The target is a bacterial glycosyl transferase family 28 C-terminal domain-containing protein.

Target sequence: MPHPAEAKTVFYAVLNMGLGHAARSLPLLREFAARGWRVLVGSNGRAQQFLRRELPQATFITTPDYRIRYTRSRWLWPRLLVQFPSLLRGIARERRLCKWVVQQYAPDVILSDHCYGMYDPQVPSFFLSHQIYFHLPGLLSGLEPWVAQFNFYFHRRYWGVIIPDLPDTDGGLLSGRLSRLPRRKERYRYVGLLSSISRMDMAEDVDLFISVSGPEPQRTVLEQRVLDQVEALPGKKAVALGRSESTAVVKQSDDLVVYAHLPRREMAALMNRSRMIVSRPGYSTLMELAELGKPALFIPTPGQTEQQYLARRAQEKGWFHFVNQSALNLRRDLEEAKKYPGLPRLPGTPQTVEKIFGALEQATAEKRIPWTNATNG

Starting binder sequence: RKKRAEPREFLRELRKEFQRFLRRFRRYFPDDDDDDDDFPEFYKDNRRQFERYIRRLREEFERRR

The two are predicted to dock like this:
Amino acid sequence: MPHPAEAKTVFYAVLNMGLGHAARSLPLLREFAARGWRVLVGSNGRAQQFLRRELPQATFITTPDYRIRYTRSRWLWPRLLVQFPSLLRGIARERRLCKWVVQQYAPDVILSDHCYGMYDPQVPSFFLSHQIYFHLPGLLSGLEPWVAQFNFYFHRRYWGVIIPDLPDTDGGLLSGRLSRLPRRKERYRYVGLLSSISRMDMAEDVDLFISVSGPEPQRTVLEQRVLDQVEALPGKKAVALGRSESTAVVKQSDDLVVYAHLPRREMAALMNRSRMIVSRPGYSTLMELAELGKPALFIPTPGQTEQQYLARRAQEKGWFHFVNQSALNLRRDLEEAKKYPGLPRLPGTPQTVEKIFGALEQATAEKRIPWTNATNG
Amino acid sequence: RKKRAEPREFLRELRKEFQRFLRRFRRYFPDDDDDDDDFPEFYKDNRRQFERYIRRLREEFERRR
Repeated sequence: MPHPAEAKTVFYAVLNMGLGHAARSLPLLREFAARGWRVLVGSNGRAQQFLRRELPQATFITTPDYRIRYTRSRWLWPRLLVQFPSLLRGIARERRLCKWVVQQYAPDVILSDHCYGMYDPQVPSFFLSHQIYFHLPGLLSGLEPWVAQFNFYFHRRYWGVIIPDLPDTDGGLLSGRLSRLPRRKERYRYVGLLSSISRMDMAEDVDLFISVSGPEPQRTVLEQRVLDQVEALPGKKAVALGRSESTAVVKQSDDLVVYAHLPRREMAALMNRSRMIVSRPGYSTLMELAELGKPALFIPTPGQTEQQYLARRAQEKGWFHFVNQSALNLRRDLEEAKKYPGLPRLPGTPQTVEKIFGALEQATAEKRIPWTNATNG
Repeated sequence: RKKRAEPREFLRELRKEFQRFLRRFRRYFPDDDDDDDDFPEFYKDNRRQFERYIRRLREEFERRR
């Protein structure tokens, strides 16, 4: 029986940019707690609110927000460029906070879900991301090598970079070129998929589930397009509108129910019950669909180049159909989506968690960088 | 900052902001002299390629006017 004084401490930082980072980190955070670790969670905003509800026994430390904002304007990329000074200041603030956390709590491991500044030279520190490379729009694509070098600088500060994907011919299975290994690949390891949603033994008694998500105003635009079209579709249908301020049923008829918001556990059950899912192609959603083995129709958020890339890749691989939000025709597009069977059965979250913990335990015991291609096999 | 500034002014501003970014980067995150993949060093080694890229962007914006 381990002594309380011998319990290890993890500082786990989670980026506040949508809920995808928090969702994919949750199974790891739960496993740390289940193994008796003291869990310190660094986050802010909606990500922190979500994690506080899911991990009430964890210690929470509010972290700086990078303050990256999206607009619906075609000038999205110019607004992103002028945010570079704010990004650097945010990372610098992360560095100061991380030093303070190390001084106050002496963590045995630091794990960062895409928070660039959450490392310490004296503590085994790991960076979790599927985005080693970014896909920049149009004429800005020439900046991609410079963005990659920015990533490599921070990656080198970590003992390892954990890629929540499986290897494929030229990059990650789900993420493609976004997680292609750089030439100096010794710090990088594909560990498998991470989903907070598990497959359940449930009858499929829902024909269509539509999850409306994303930042405003695009969430509202998608909501309106879905509500204008969904009732005419055959079969049992459910819609979650992503209005996080209410759990009310907004509309109900014999074959349609519309929820303002579904809490995570109810969402998981409904996804398991469904024969077809409609959602945004976020990376965490791709991992969830792989875990569940469900077909889907994707509707990328306008202006979100990662979602657009992931949707195109998924269609090119023959897994999922996608349609642009402005061209959405549910009857037509769902018929096309039926031709796409979803992802094949892949190793799931439990195997991924075991692989990650094996590497972390080796690093803390041996006090050395754990990644070698021969041993990660 | 004006969203519809002239393309030449925007590209000049982009170049200035990138140079400012590199100076701030070095201030916030001191150089690691032993590492070939250092981000500021990558810029020094590839300065001409970066300048050519900025010039091509400017020419493309002018052509599309």

All structures and binding effects described here were computed, and none was measured.

The first step was p.Phe21Tyr, in the binder's first helix. The starting design, which served as the reference, had no reliable placement on the target, so Phe21 had no known partners. The change was predicted to leave the binder's hold about as it was. Tyrosine adds only a hydroxyl to the ring, and the variant was no easier to place. It was not kept.

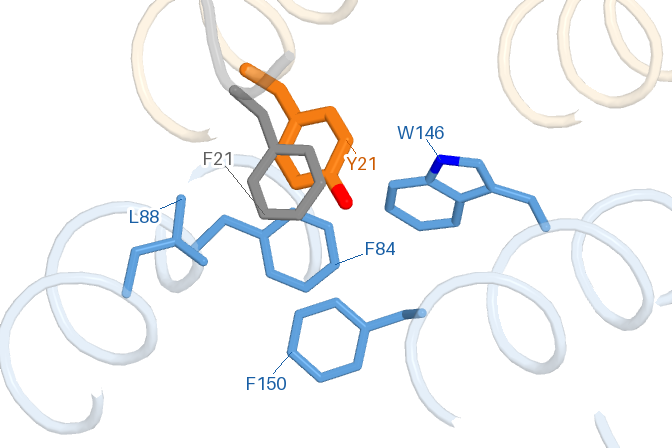
Close-up of p.Phe21Tyr with target Phe84, Leu88, Trp146 and Phe150, showing the old side chain in gray, the new one in orange and target residues in blue. In every panel, a dashed line is a polar contact in that particular model; the text counts only contacts that most of the models share.

The second step combined p.Phe10Trp + p.Phe42Leu + p.Tyr53Phe, one change in the first helix and two in the second. None of the old residues had assignable contacts. The predicted call was reduced binding, and the set was dropped. One ring had grown, one had become aliphatic and one had lost its hydroxyl, but with the binding mode still unresolved, none could be singled out.

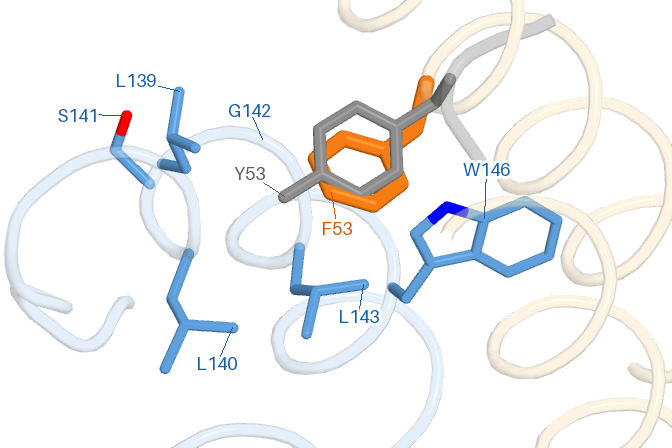
Close-up of p.Tyr53Phe with target Leu139, Leu140, Ser141, Gly142, Leu143 and Trp146.

Next came p.Phe42His alone, at a second-helix position whose partners were still unknown. Following this change, the modelled complex showed impaired binding, and phenylalanine stayed. There were no trustworthy contacts to explain the loss, although histidine is smaller and more polar, suggesting that a large nonpolar ring was useful here.

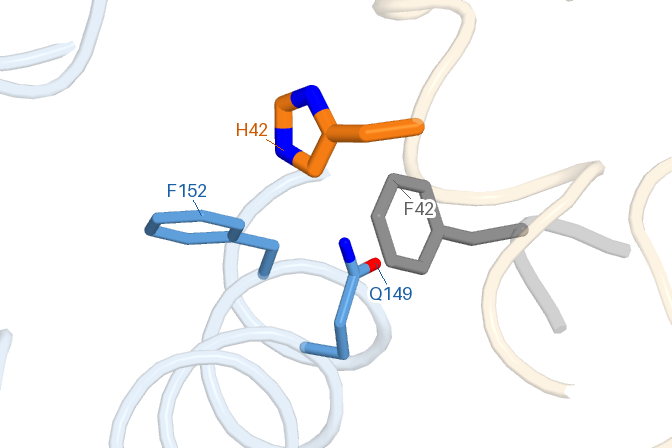
Close-up of p.Phe42His with target Gln149 and Phe152, the two designs overlaid.

The fourth step, p.Asp37Gly, fell in the acidic loop between the binder's helices, where Asp37 had no established partner. It left the predicted hold essentially unchanged and was not adopted. Removing a charge and freeing the backbone did not give the binder a definite place on the target.

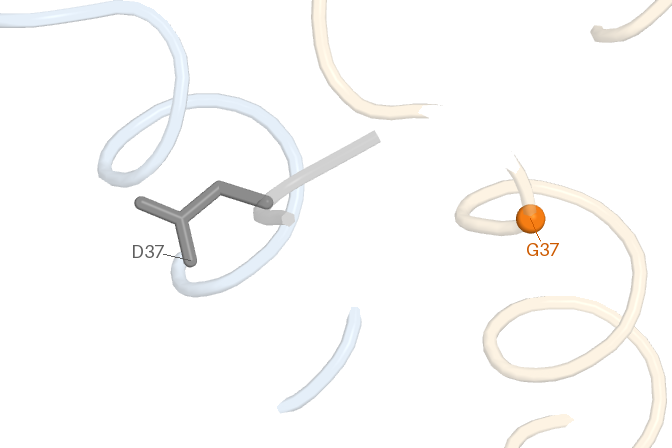
Close-up of p.Asp37Gly, the two designs overlaid, with no target residue near enough to be drawn.

The fifth step, p.Leu14Gly + p.Asp35Thr + p.Phe42Ser, altered the first helix, the loop and the second helix, all at residues without known contacts. The computed verdict was weaker binding, so the reference stood. The variant again lacked a dependable position. Glycine tends to destabilize helices, and serine removed the ring at position 42, so either could have contributed. Every variant lacking Phe42 had now fared worse, though only the histidine change had been tested alone.

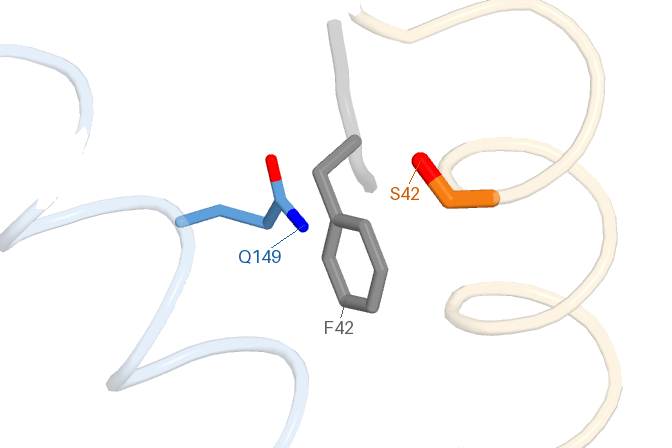
Close-up of p.Phe42Ser with target Gln149, the two designs overlaid.

The sixth step was p.Lys3Ala, in the binder's N-terminal loop, where the lysine had no identifiable partner. Afterwards, the complex showed about the same predicted binding, and the change was set aside. Trimming this flexible, charged side chain left the binding mode as uncertain as before.

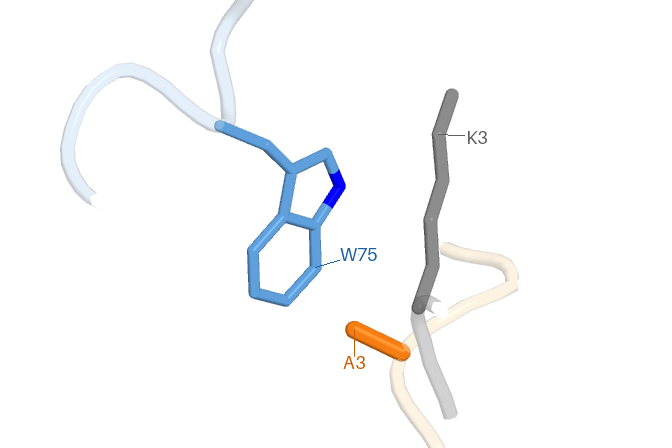
Close-up of p.Lys3Ala with target Trp75, the two designs overlaid.

The seventh step, p.Tyr53Trp, replaced a second-helix tyrosine that likewise had no defined contacts. It made the predicted hold tighter, and the variant became the reference. The binder now had a credible position, with Trp53 lying against target Leu140, Gly142 and Leu143 and forming a hydrogen bond to the backbone of Leu139. Tryptophan probably suited this patch because its broad indole can cover leucines and approach a glycine closely while donating a hydrogen bond. The phenylalanine tried earlier, among other changes, had neither that breadth nor a donor.

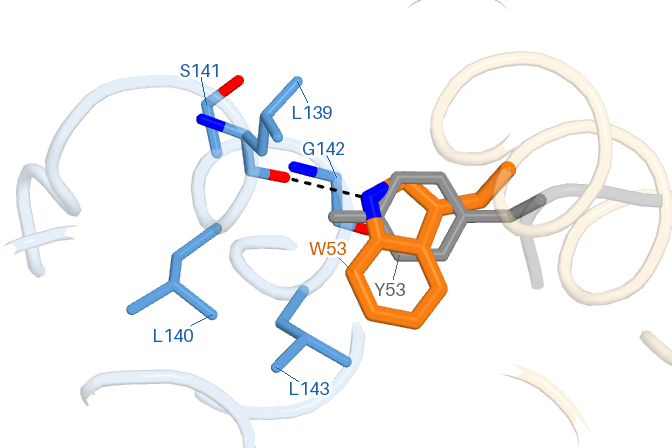
Close-up of p.Tyr53Trp with target Leu139, Leu140, Ser141, Gly142 and Leu143.

The eighth step was p.Phe18His, at a first-helix residue that rested against target Trp146. The prediction was enhanced binding, and this design took over as the reference, carrying Trp53 with it. His18 still lay against Trp146, while binder Asn46 gained a hydrogen bond to that tryptophan and binder Gln49 came into contact with it. A smaller, more polar ring may have preserved the aromatic contact while letting the second helix settle closer.

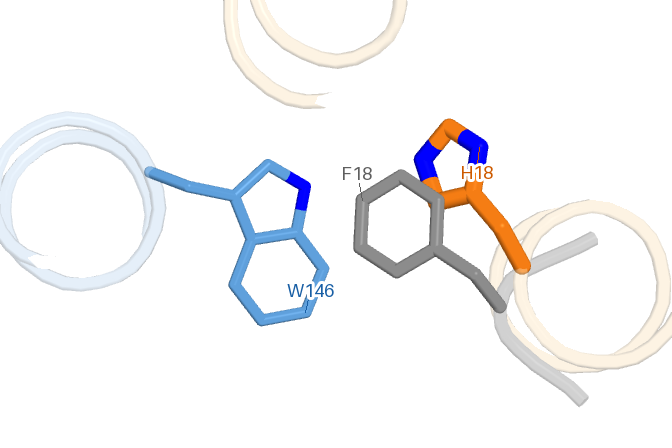
Close-up of p.Phe18His with target Trp146.

The ninth step, p.Arg24Val, changed a first-helix arginine that leaned on target Pro85. The resulting complex showed roughly unchanged predicted binding, so arginine was retained. Val24 touched both Pro85 and Leu88, binder Phe29 reached target Tyr153, and binder Gln49 formed a hydrogen bond to the backbone of Trp146. These extra contacts brought no clear benefit. The nonpolar stem of arginine may already have supplied much of what valine offered.

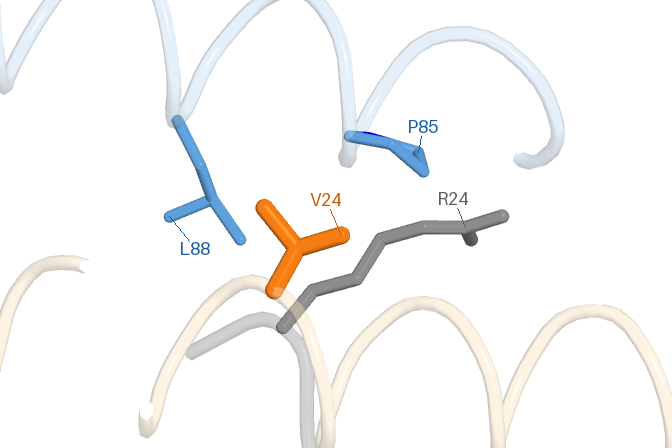
Close-up of p.Arg24Val with target Pro85 and Leu88.

The tenth step was p.His18Ile + p.Phe29Asn + p.Asn46Tyr. His18 had rested on target Trp146, and Phe29, in the loop, on Ile91, Ala92 and Phe154. Asn46, in the second helix, had touched and hydrogen-bonded to Trp146, with its backbone bonded to Gln149. The set left the predicted hold far looser and was discarded. The binder could no longer be placed reliably. Plausibly, asparagine was too polar for the greasy patch under Phe29, isoleucine lost the ring contact with Trp146, or tyrosine crowded that same residue. The combined test could not separate these possibilities.

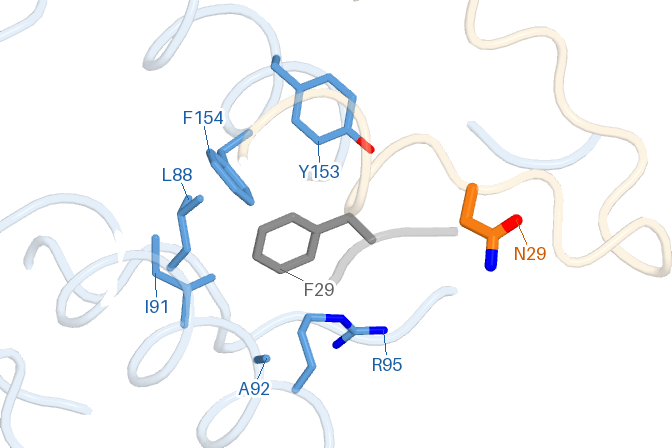
Close-up of p.Phe29Asn with target Leu88, Ile91, Ala92, Arg95, Tyr153 and Phe154, the two designs overlaid.

The eleventh step returned to p.Phe21Tyr, now in a reference where Phe21 nestled against target Phe84, Leu88 and Trp146. The predicted call was reduced binding, and the change was not kept. Tyr21 touched the same residues, so the contacts did not explain the decline. A hydroxyl can be costly to bury among nonpolar groups, but any such cost may have depended on the surrounding design, since the same change had been neutral in the first step.

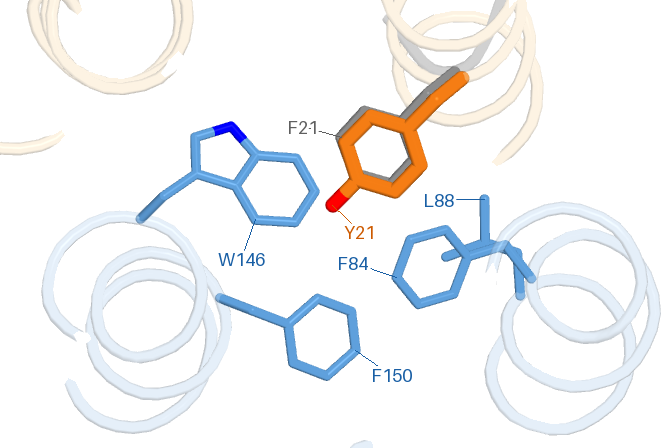
Close-up of p.Phe21Tyr with target Phe84, Leu88, Trp146 and Phe150.

The twelfth step combined p.Arg4Val + p.Tyr43Ala + p.Arg56Thr. Arg4, near the N terminus, and Tyr43, in the second helix, had no persistent target contacts, while Arg56, further along that helix, only grazed target Ser141 and Gly142. With these changes, the modelled complex showed improved binding, and all three entered the reference. None of the new residues engaged the target steadily, but binder Phe29 gained contact with target Arg95. The benefit was probably indirect, perhaps through a shift in seating or less positive charge near an arginine-rich surface, and could not be credited to any one change.

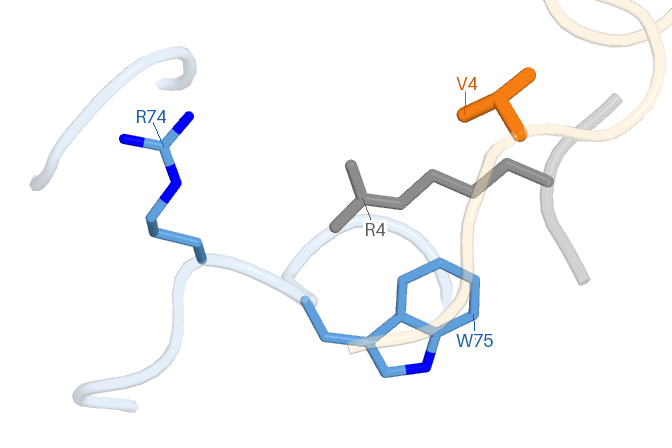
Close-up of p.Arg4Val with target Arg74 and Trp75.

The thirteenth step was p.Phe21Tyr + p.Asp32Leu + p.Asn46Ala. Phe21 had sat against target Phe84, Leu88 and Trp146, loop residue Asp32 had brushed Arg95, Lys99 and Pro121, and Asn46 had touched and hydrogen-bonded to Trp146. Together the changes tightened the predicted hold and were carried forward. Tyr21 kept the same neighbors, Leu32 just reached Lys99, and Ala46 only skimmed Trp146, while binder Asp45 gained contact with target Gln149. The Asn46 hydrogen bond was evidently dispensable here. Helix-favoring alanine may have steadied the second helix or made room around Trp146, but no change was isolated. Tyr21, unfavorable alone in the eleventh step, might have been helped by its new setting or simply outweighed.

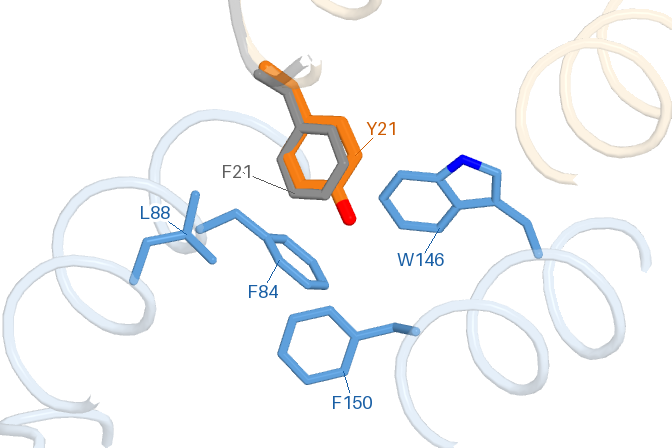
Close-up of p.Phe21Tyr with target Phe84, Leu88, Trp146 and Phe150.

This design was the best overall, with a confidently modelled interface and far better predicted binding than the start. It carried p.Arg4Val + p.Phe18His + p.Phe21Tyr + p.Asp32Leu + p.Tyr43Ala + p.Asn46Ala + p.Tyr53Trp + p.Arg56Thr.

Final binder sequence: RKKVAEPREFLRELRKEHQRYLRRFRRYFPDLDDDDDDFPEFAKDARRQFERWIRTLREEFERRR

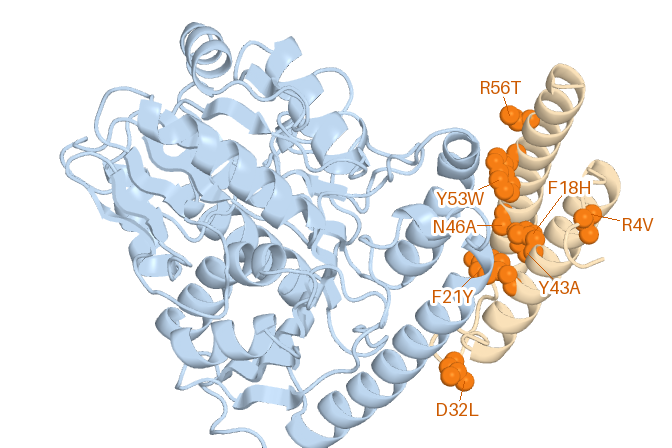
The whole final complex, with the target in pale blue, the binder in pale orange and side chains that differ from the start as orange spheres.

For this target, the predictions favored aromatic side chains spread over a largely nonpolar, helical surface. The clearest single-change gains came from tryptophan at binder position 53, covering target Leu140 to Leu143 and bonding to the Leu139 backbone, and from histidine at 18, which in the final model both touched and hydrogen-bonded to target Trp146. Binder Tyr21, Gln49 and Phe50 also surrounded Trp146, although phenylalanine was preferred at 21 in the direct comparison with a defined interface.

Binder Phe25, Tyr28 and Phe29 covered the area around target Leu88, Ala92 and Phe154, and Phe42 met Gln149 and Tyr153. Binder Asp38 formed salt bridges with target Arg156 and Arg157, suggesting a place for an acidic group, though that position was never varied. Position 24 accepted arginine or valine, and the best design had small or uncharged residues at 4, 43, 46 and 56. The predictions argued against replacing Phe42 and, less firmly because the changes came in groups, against glycine at 14, isoleucine at 18, asparagine at 29 and tyrosine at 46.